Client: A phenylalanine on one of the target's strands lies among several side chains of my nanobody. The target is subunit 1 of molybdopterin converting factor 2, from Legionellaceae.

Target sequence: MYEYQLIEFSSERKEIQLVSNKSNLQQILAEFYKEKYEQLFDEEGCSKGYISVFINSKQMTSTKDITLRSNDEICIVASISGG

Starting nanobody: QVQLQESGGGLVQAGGSLRLSCAASGITSRLLIVAWYRQTPGKQRERIAIIFVDGNTEYVDSVKGRFTISRDDAKNTMYLQMNSLIPEDTAVYYCNLDVFLNRRTRQFWGRGTQVTVSS

Predicted starting complex, target first:
């Protein structure tokens, strides 16, 4: 089992420790977001709307083909323009 | 070490304005999230304004149009311009930031500054 730290900035700041047997980022995010996953990402792993993904502080342009290690940090920033 | 220092609070008449500042020291990377929160006794701390890393801002409805959050990256200082103040704005105001530090997201809080709006 792997452990990941997820930090999400949206309507509020959430900090969550994930435990998973997956190391593929798309699979990890699909497991966490479940039915909401398709609202956030397309089939190619690109974010929909204004979502930024950072792995260990490095911004990712896509979640496709990214393998994580235990204790990696996933940071999701989901802002809505027009505030 | 990252430290936050708020200033600019105090007593002000209803309809007046205040500008809060938050000086951040010890930051070696760009700010990820900058926010202002406020808290009245007996209530939970409320996020009232936020700047995201891309520069987008959001406000709660109760302050939208009256408050403006901004930052000066060259000075590592964040601001909250508060106009058209009403007694309901009386609270302790806290600055809050998240930065990437040592490949991790780290959250920091200021000590808070009291704003009191008299009728």
């Amino acid at each position: 089992m792997y452990e990941y730290q997820l930090i999400e900035f949206s309507s509020e700041r959430k900090e969550i420790q994930l435990v998973s047997n997956k190391s593929n980022l798309q699979q990890i995010l699909a497991e966490f977001y479940k039915e909401k996953y398709e609202q956030l990402f397309d089939e190619e792993g690109c974010s929909k709307g204004y979502i930024s993904v950072f792995i260990n502080s490095k911004q990712m342009t896509s979640t496709k083909d990214i393998t994580l290690r235990s204790n990696d940090e996933i940071c999701i920033v989901a802002s809505i323009s027009g505030g | 070490q990252v430290q936050l220092q708020e200033s600019g609070g105090g007593l002000v008449q209803a309809g007046g304005s205040l500008r809060l500042s938050c000086a951040a020291s010890g930051i070696t990377s760009r700010l990820l999230i900058v926010a202002w929160y406020r808290q009245t006794p007996g209530k939970q701390r409320e996020r009232i304004a936020i700047i995201f890393v891309d520069g987008n801002t959001e406000y709660v409805d109760s302050v939208k149009g009256r408050f403006t959050i901004s930052r000066d990256d060259a000075k590592n200082t964040m601001y909250l311009q508060m106009n058209s103040l009403i007694p309901e704005d009386t609270a302790v105001y806290y600055c809050n930031l998240d930065v990437f530090l040592n490949r991790r997201t780290r959250q920091f809080w200021g000590r808070g500054t009291q704003v009191t709006v008299s009728s």

Consultant: That is the target's Phe9, numbering each chain sequentially without an antibody scheme. Nearby are its nonpolar Ile7, Phe54 and Val77, and its charged Arg13 and Glu73. Every structure and outcome here is computed, with no experimental check.

Client: What happens if the binder has aspartate 54 to asparagine and threonine 105 to valine?

Consultant: Predicted binding is stronger, and this mutant becomes the current lead. In CDR3, Val105 gives up threonine's side-chain hydrogen bond to the target's Glu73 but keeps the backbone one, and packs against Glu73 and Cys75 as well as Ile7 and Phe9. A methyl may suit this greasy patch better than a hydroxyl. Position 54 in CDR2 only grazes the target either way, though neither replacement is isolated.

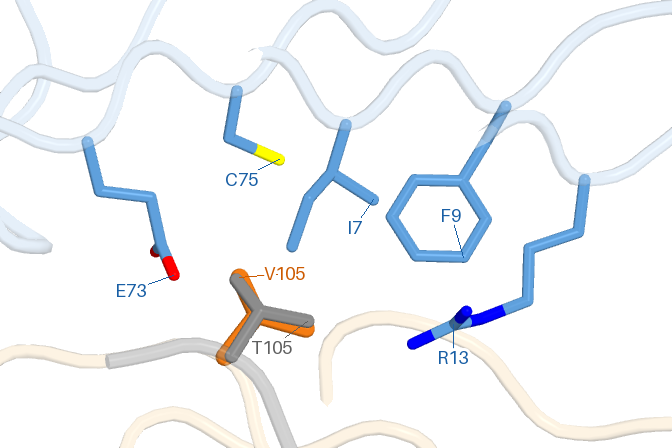
Threonine 105 to valine beside Ile7, Phe9, Glu73 and Cys75, with the old side chain gray, the new one orange and target residues blue. Dashes in these pictures mark polar contacts in a single prediction; only those that persist from model to model count as bonds in the text.

Client: And asparagine 54 to phenylalanine, with arginine 104 to serine?

Consultant: Predicted binding is much weaker, with no reliable binding arrangement. In the lead, Arg104 hydrogen-bonds to the target's Asn56 and Asn71 backbone and lies against Glu73. Serine is probably too short for that, but the new ring at 54 could also be responsible.

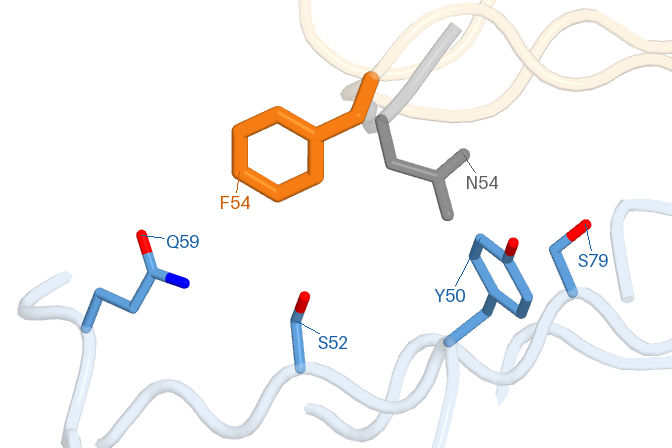
Asparagine 54 to phenylalanine, overlaid on the lead's pose near the target's Tyr50 and Ser79.

Client: What about aspartate 98 to tryptophan and glutamine 107 to threonine?

Consultant: The pair makes predicted binding far weaker, and the model cannot place the nanobody confidently. Both original CDR3 residues touch the target's Arg13, Asp98 through a salt bridge. Losing that charge pairing is a plausible cause.

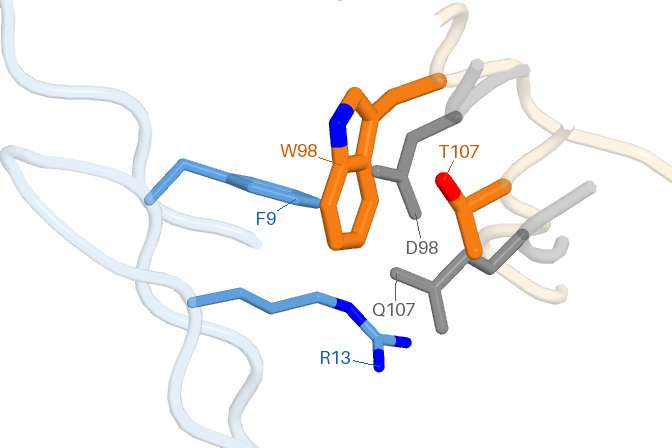
Aspartate 98 to tryptophan and glutamine 107 to threonine, with the target's Phe9 and Arg13.

Client: Suppose we take asparagine 56 to aspartate and arginine 103 to aspartate.

Consultant: Predicted binding is much weaker, leaving no dependable complex to inspect. The binder's Asn56, in CDR2, normally hydrogen-bonds to the target's Ser79, while Arg103 in CDR3 rests on the target's own Asn56. Added negative charge may be unwelcome on an acidic target, but either replacement could be the cause.

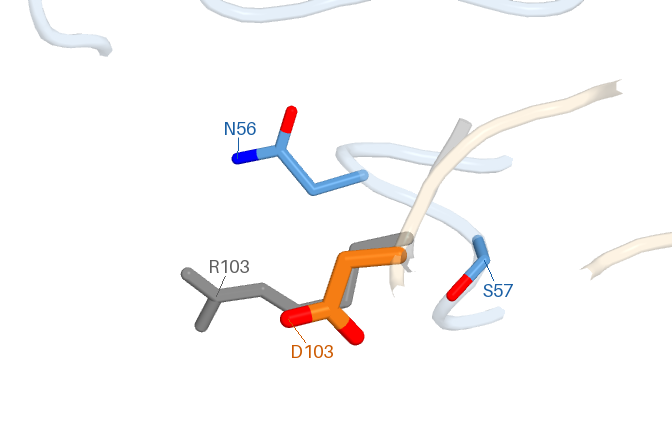
Arginine 103 to aspartate, overlaid on the lead's pose by the target's Asn56 and Ser57.

Client: And arginine 103 to aspartate alone?

Consultant: Predicted binding is about the same, so the lead stays. Asp103 still rests on the target's Asn56 and adds a hydrogen bond to Ser57. Since this charge reversal is tolerated, the previous loss probably comes from the binder's Asp56 or the combination.

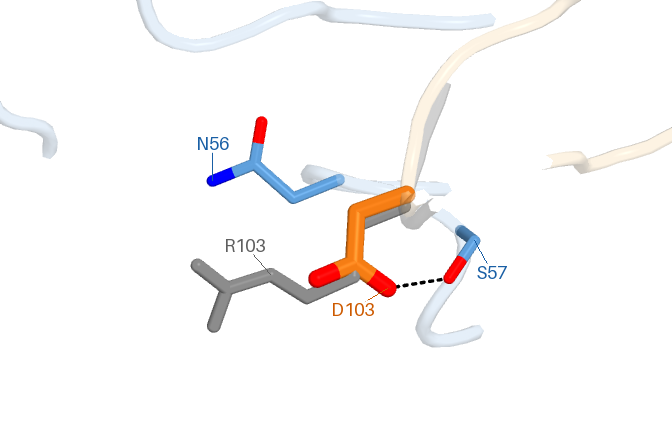
Arginine 103 to aspartate, with the target's Asn56 and Ser57.

Client: How do threonine 57 to isoleucine and glutamine 107 to leucine fare?

Consultant: They give weaker predicted binding. Position 57 in CDR2 still only brushes the target's Ser81, and the binder's Glu58 loses a hydrogen bond there. Leu107 keeps glutamine's contact with the target's Arg13. A polar amide may be a better neighbor for that charge, though the effects are not separated.

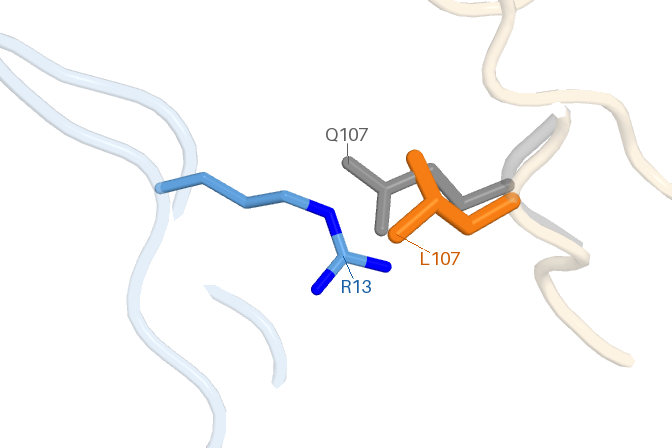
Glutamine 107 to leucine beside the target's Arg13.

Client: What does valine 105 to phenylalanine do?

Consultant: Predicted binding is weaker. The ring packs on the target's Ile7 and Cys75 but loses Phe9. Some new contacts form, including a backbone hydrogen bond to Arg13, yet the binder's Leu32 leaves the target's Phe9 and Phe54, and the binder's Phe52 leaves Val77. The extra bulk seems to shift the whole fit.

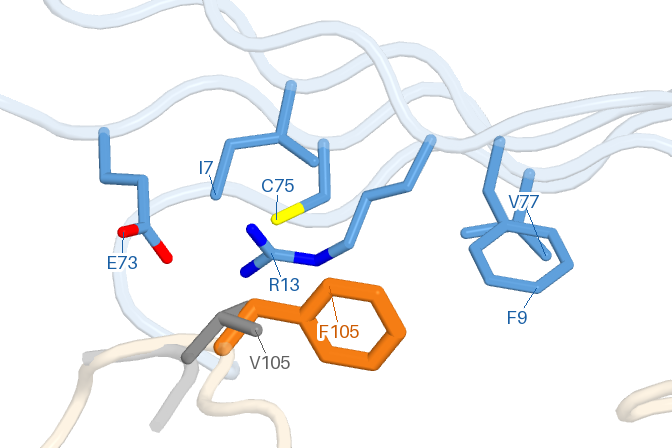
Valine 105 to phenylalanine among the target's Ile7, Phe9, Arg13, Glu73 and Cys75.

Client: And asparagine 56 to serine?

Consultant: There is little change in predicted binding, and the lead stands. Serine's hydroxyl preserves the hydrogen bond to the target's Ser79. Packing against Ser79 and Gly82 disappears, as do the bonds from the binder's Glu58 to Ser81, so these look dispensable.

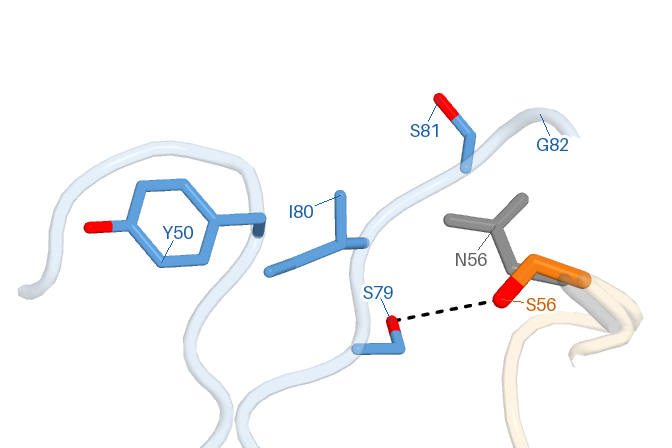
Asparagine 56 to serine near the target's Ser79, Ser81 and Gly82.

Client: What about isoleucine 33 to leucine?

Consultant: Predicted binding comes out weaker. Both CDR1 side chains pack on the target's Phe9. The binder's Glu58 loses its bonds to Ser81, but that also happens harmlessly in the previous mutant, so the contacts don't explain this. Isoleucine's branching may simply fit better.

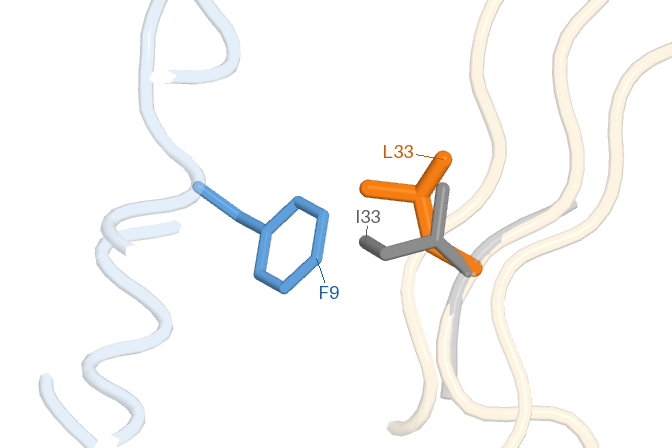
Isoleucine 33 to leucine against the target's Phe9.

Client: Asparagine 54 to leucine, together with arginine 103 to histidine?

Consultant: Predicted binding is essentially unchanged, so neither is kept. Leu54 now packs against the target's Tyr50, and His103 takes over arginine's contact with the target's Asn56. The added nonpolar contact brings no evident benefit in this pairing.

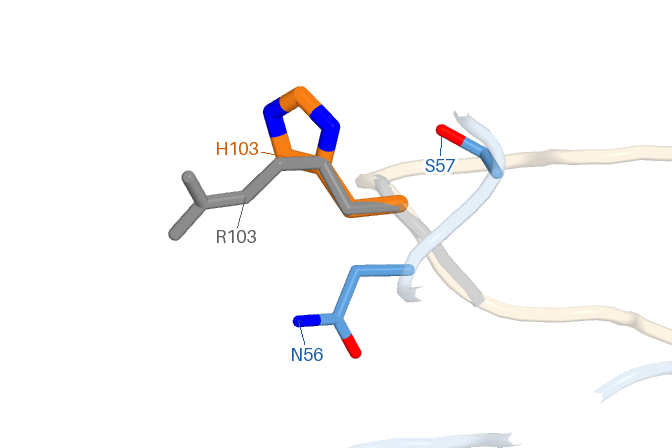
Arginine 103 to histidine beside the target's Asn56 and Ser57.

Client: How about asparagine 56 to tyrosine and valine 105 to arginine?

Consultant: This mutant has far weaker predicted binding and no trustworthy placement. Arginine would put a long, charged chain where valine nestles against the target's Ile7, Phe9 and Cys75. That seems a poor match, although Tyr56 also alters the contact with the target's Ser79.

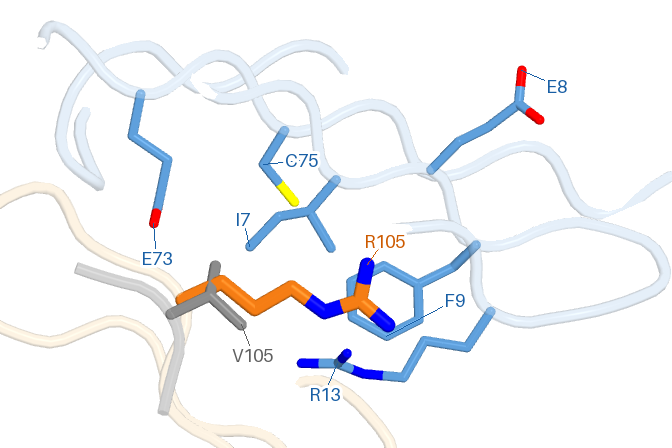
Valine 105 to arginine, overlaid on the lead's pose near the target's Ile7, Phe9, Glu73 and Cys75.

Client: And arginine 103 to histidine by itself?

Consultant: Predicted binding holds level, and the lead is retained. Like aspartate, histidine touches the target's Asn56 and hydrogen-bonds to Ser57, while the binder's Arg104 loses its bond to that Asn56. Position 103 appears to accept quite different polar residues.

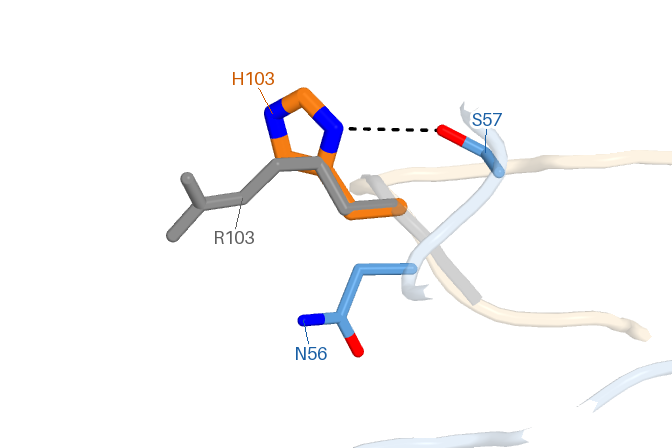
Arginine 103 to histidine alone, with the target's Asn56 and Ser57.

Client: What about valine 105 to threonine with glutamine 107 to glycine?

Consultant: Predicted binding is much weaker. Thr105 regains its side-chain hydrogen bond to the target's Glu73 but loses packing on Glu73 and Cys75. Gly107, with no side chain, hardly reaches Arg13 and may loosen the loop. The starting design also has Thr105 and trails the lead by less, which suggests that glycine contributes.

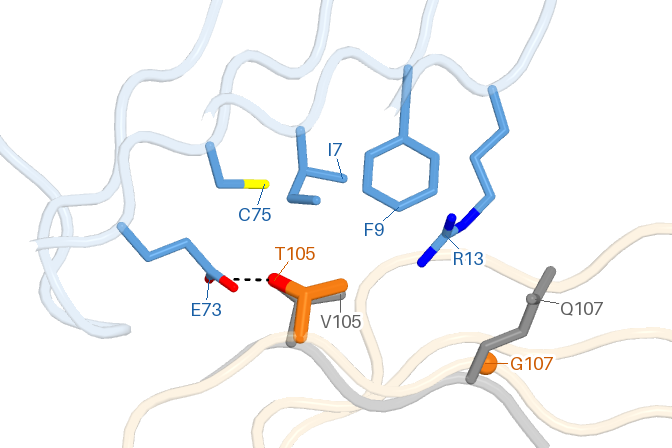
Valine 105 to threonine and glutamine 107 to glycine, near the target's Phe9, Arg13, Glu73 and Cys75.

Client: And valine 53 to phenylalanine?

Consultant: Predicted binding is stronger, making this mutant the current lead. Valine in CDR2 already touches the target's Phe54 and Val77; the ring keeps both and reaches Ser52, probably covering that largely nonpolar surface more fully. The binder's Arg30 also gains a hydrogen bond to the target's Ser57 backbone, and its Glu58 trades bonds to Ser81 for packing on Ile80.

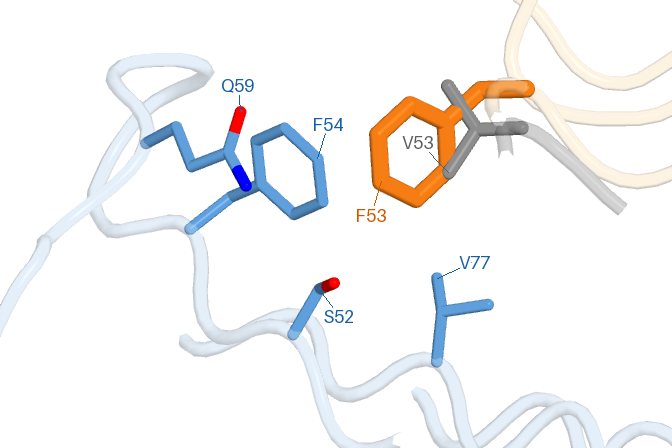
Valine 53 to phenylalanine, with the target's Ser52, Phe54 and Val77.

Client: On that lead, what about asparagine 56 to tyrosine and threonine 57 to leucine?

Consultant: Predicted binding stays about the same, so these are not carried forward. Tyr56 lies against the target's Ser79 without the hydrogen bond, and position 57 has no lasting contact before or after. Tyrosine's tolerance here points toward Arg105 as the trouble in their earlier pairing, although the lead has since changed.

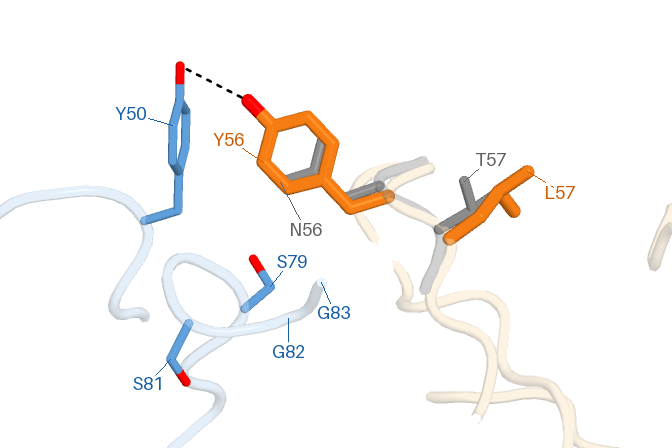
Asparagine 56 to tyrosine and threonine 57 to leucine, near the target's Tyr50, Ser79 and Ser81.

Client: And leucine 32 to tyrosine with valine 105 to lysine?

Consultant: Predicted binding is far weaker, with no credible arrangement of the two proteins. In the lead, Leu32 in CDR1 spans the target's Phe9 and Phe54, and Val105 also meets Phe9. Both replacements bring larger, more polar groups to this patch, and either could disrupt it.

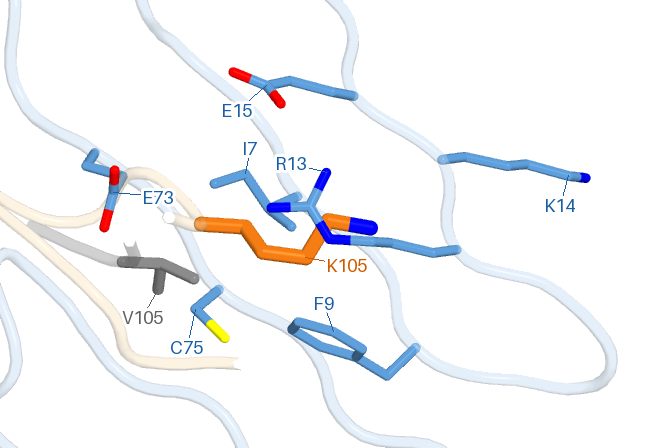
Valine 105 to lysine, overlaid on the lead's pose near the target's Ile7, Phe9, Glu73 and Cys75.

Client: What does aspartate 98 to phenylalanine do?

Consultant: Alone, it makes predicted binding much weaker, and no confident complex emerges. Asp98 touches the target's Phe9 and forms a salt bridge with Arg13. A ring cannot supply that charge and may crowd the site, consistent with the tryptophan mutant.

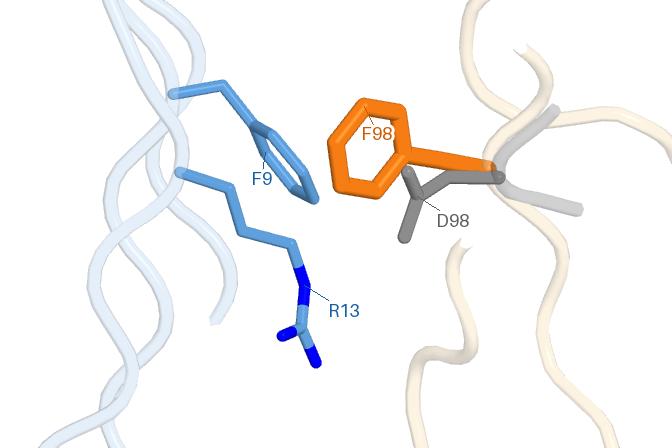
Aspartate 98 to phenylalanine beside the target's Phe9 and Arg13.

Client: Which design comes out best overall?

Consultant: The one carrying valine 53 to phenylalanine, aspartate 54 to asparagine and threonine 105 to valine. Its predicted binding is stronger than the starting nanobody's, with moderate confidence in the modelled interface.

Final sequence: QVQLQESGGGLVQAGGSLRLSCAASGITSRLLIVAWYRQTPGKQRERIAIIFFNGNTEYVDSVKGRFTISRDDAKNTMYLQMNSLIPEDTAVYYCNLDVFLNRRVRQFWGRGTQVTVSS

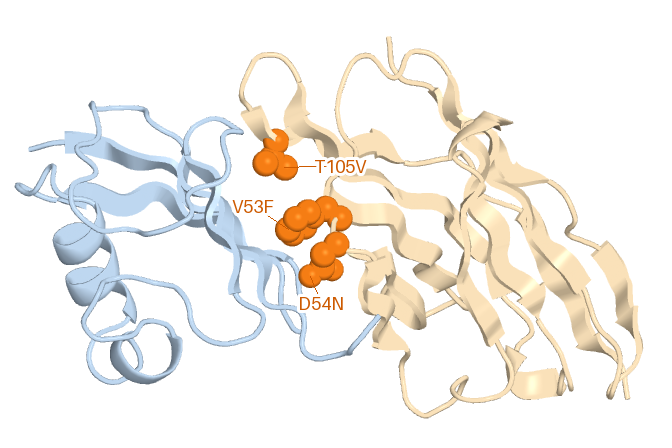
The final complex, with the target pale blue, the binder pale orange and side chains that differ from the start as orange spheres.

Client: So what does this target want from a binder?

Consultant: The predictions favor closely fitted nonpolar side chains over its strands. That means the binder's Leu32 and Ile33 on Phe9, compact Val105 against Ile7, Phe9 and Cys75, and aromatic Phe53 over the target's Phe54 and Val77, flanked by the binder's Phe52 and Phe100.

Around that core, they favor the binder's acidic Asp98 paired with the target's Arg13. Its Gln107 beside Arg13 and its long, hydrogen-bonding Arg104 also look worth keeping, though both are changed only in pairs. Binder positions 56 and 103 are more forgiving, and extra hydrogen bonds from 103 bring no predicted gain.

The predictions argue against rings at binder position 98, leucine at 33 and bulk at 105. Less certainly, they disfavor positive charge at 105, aspartate at 56 and glycine at 107.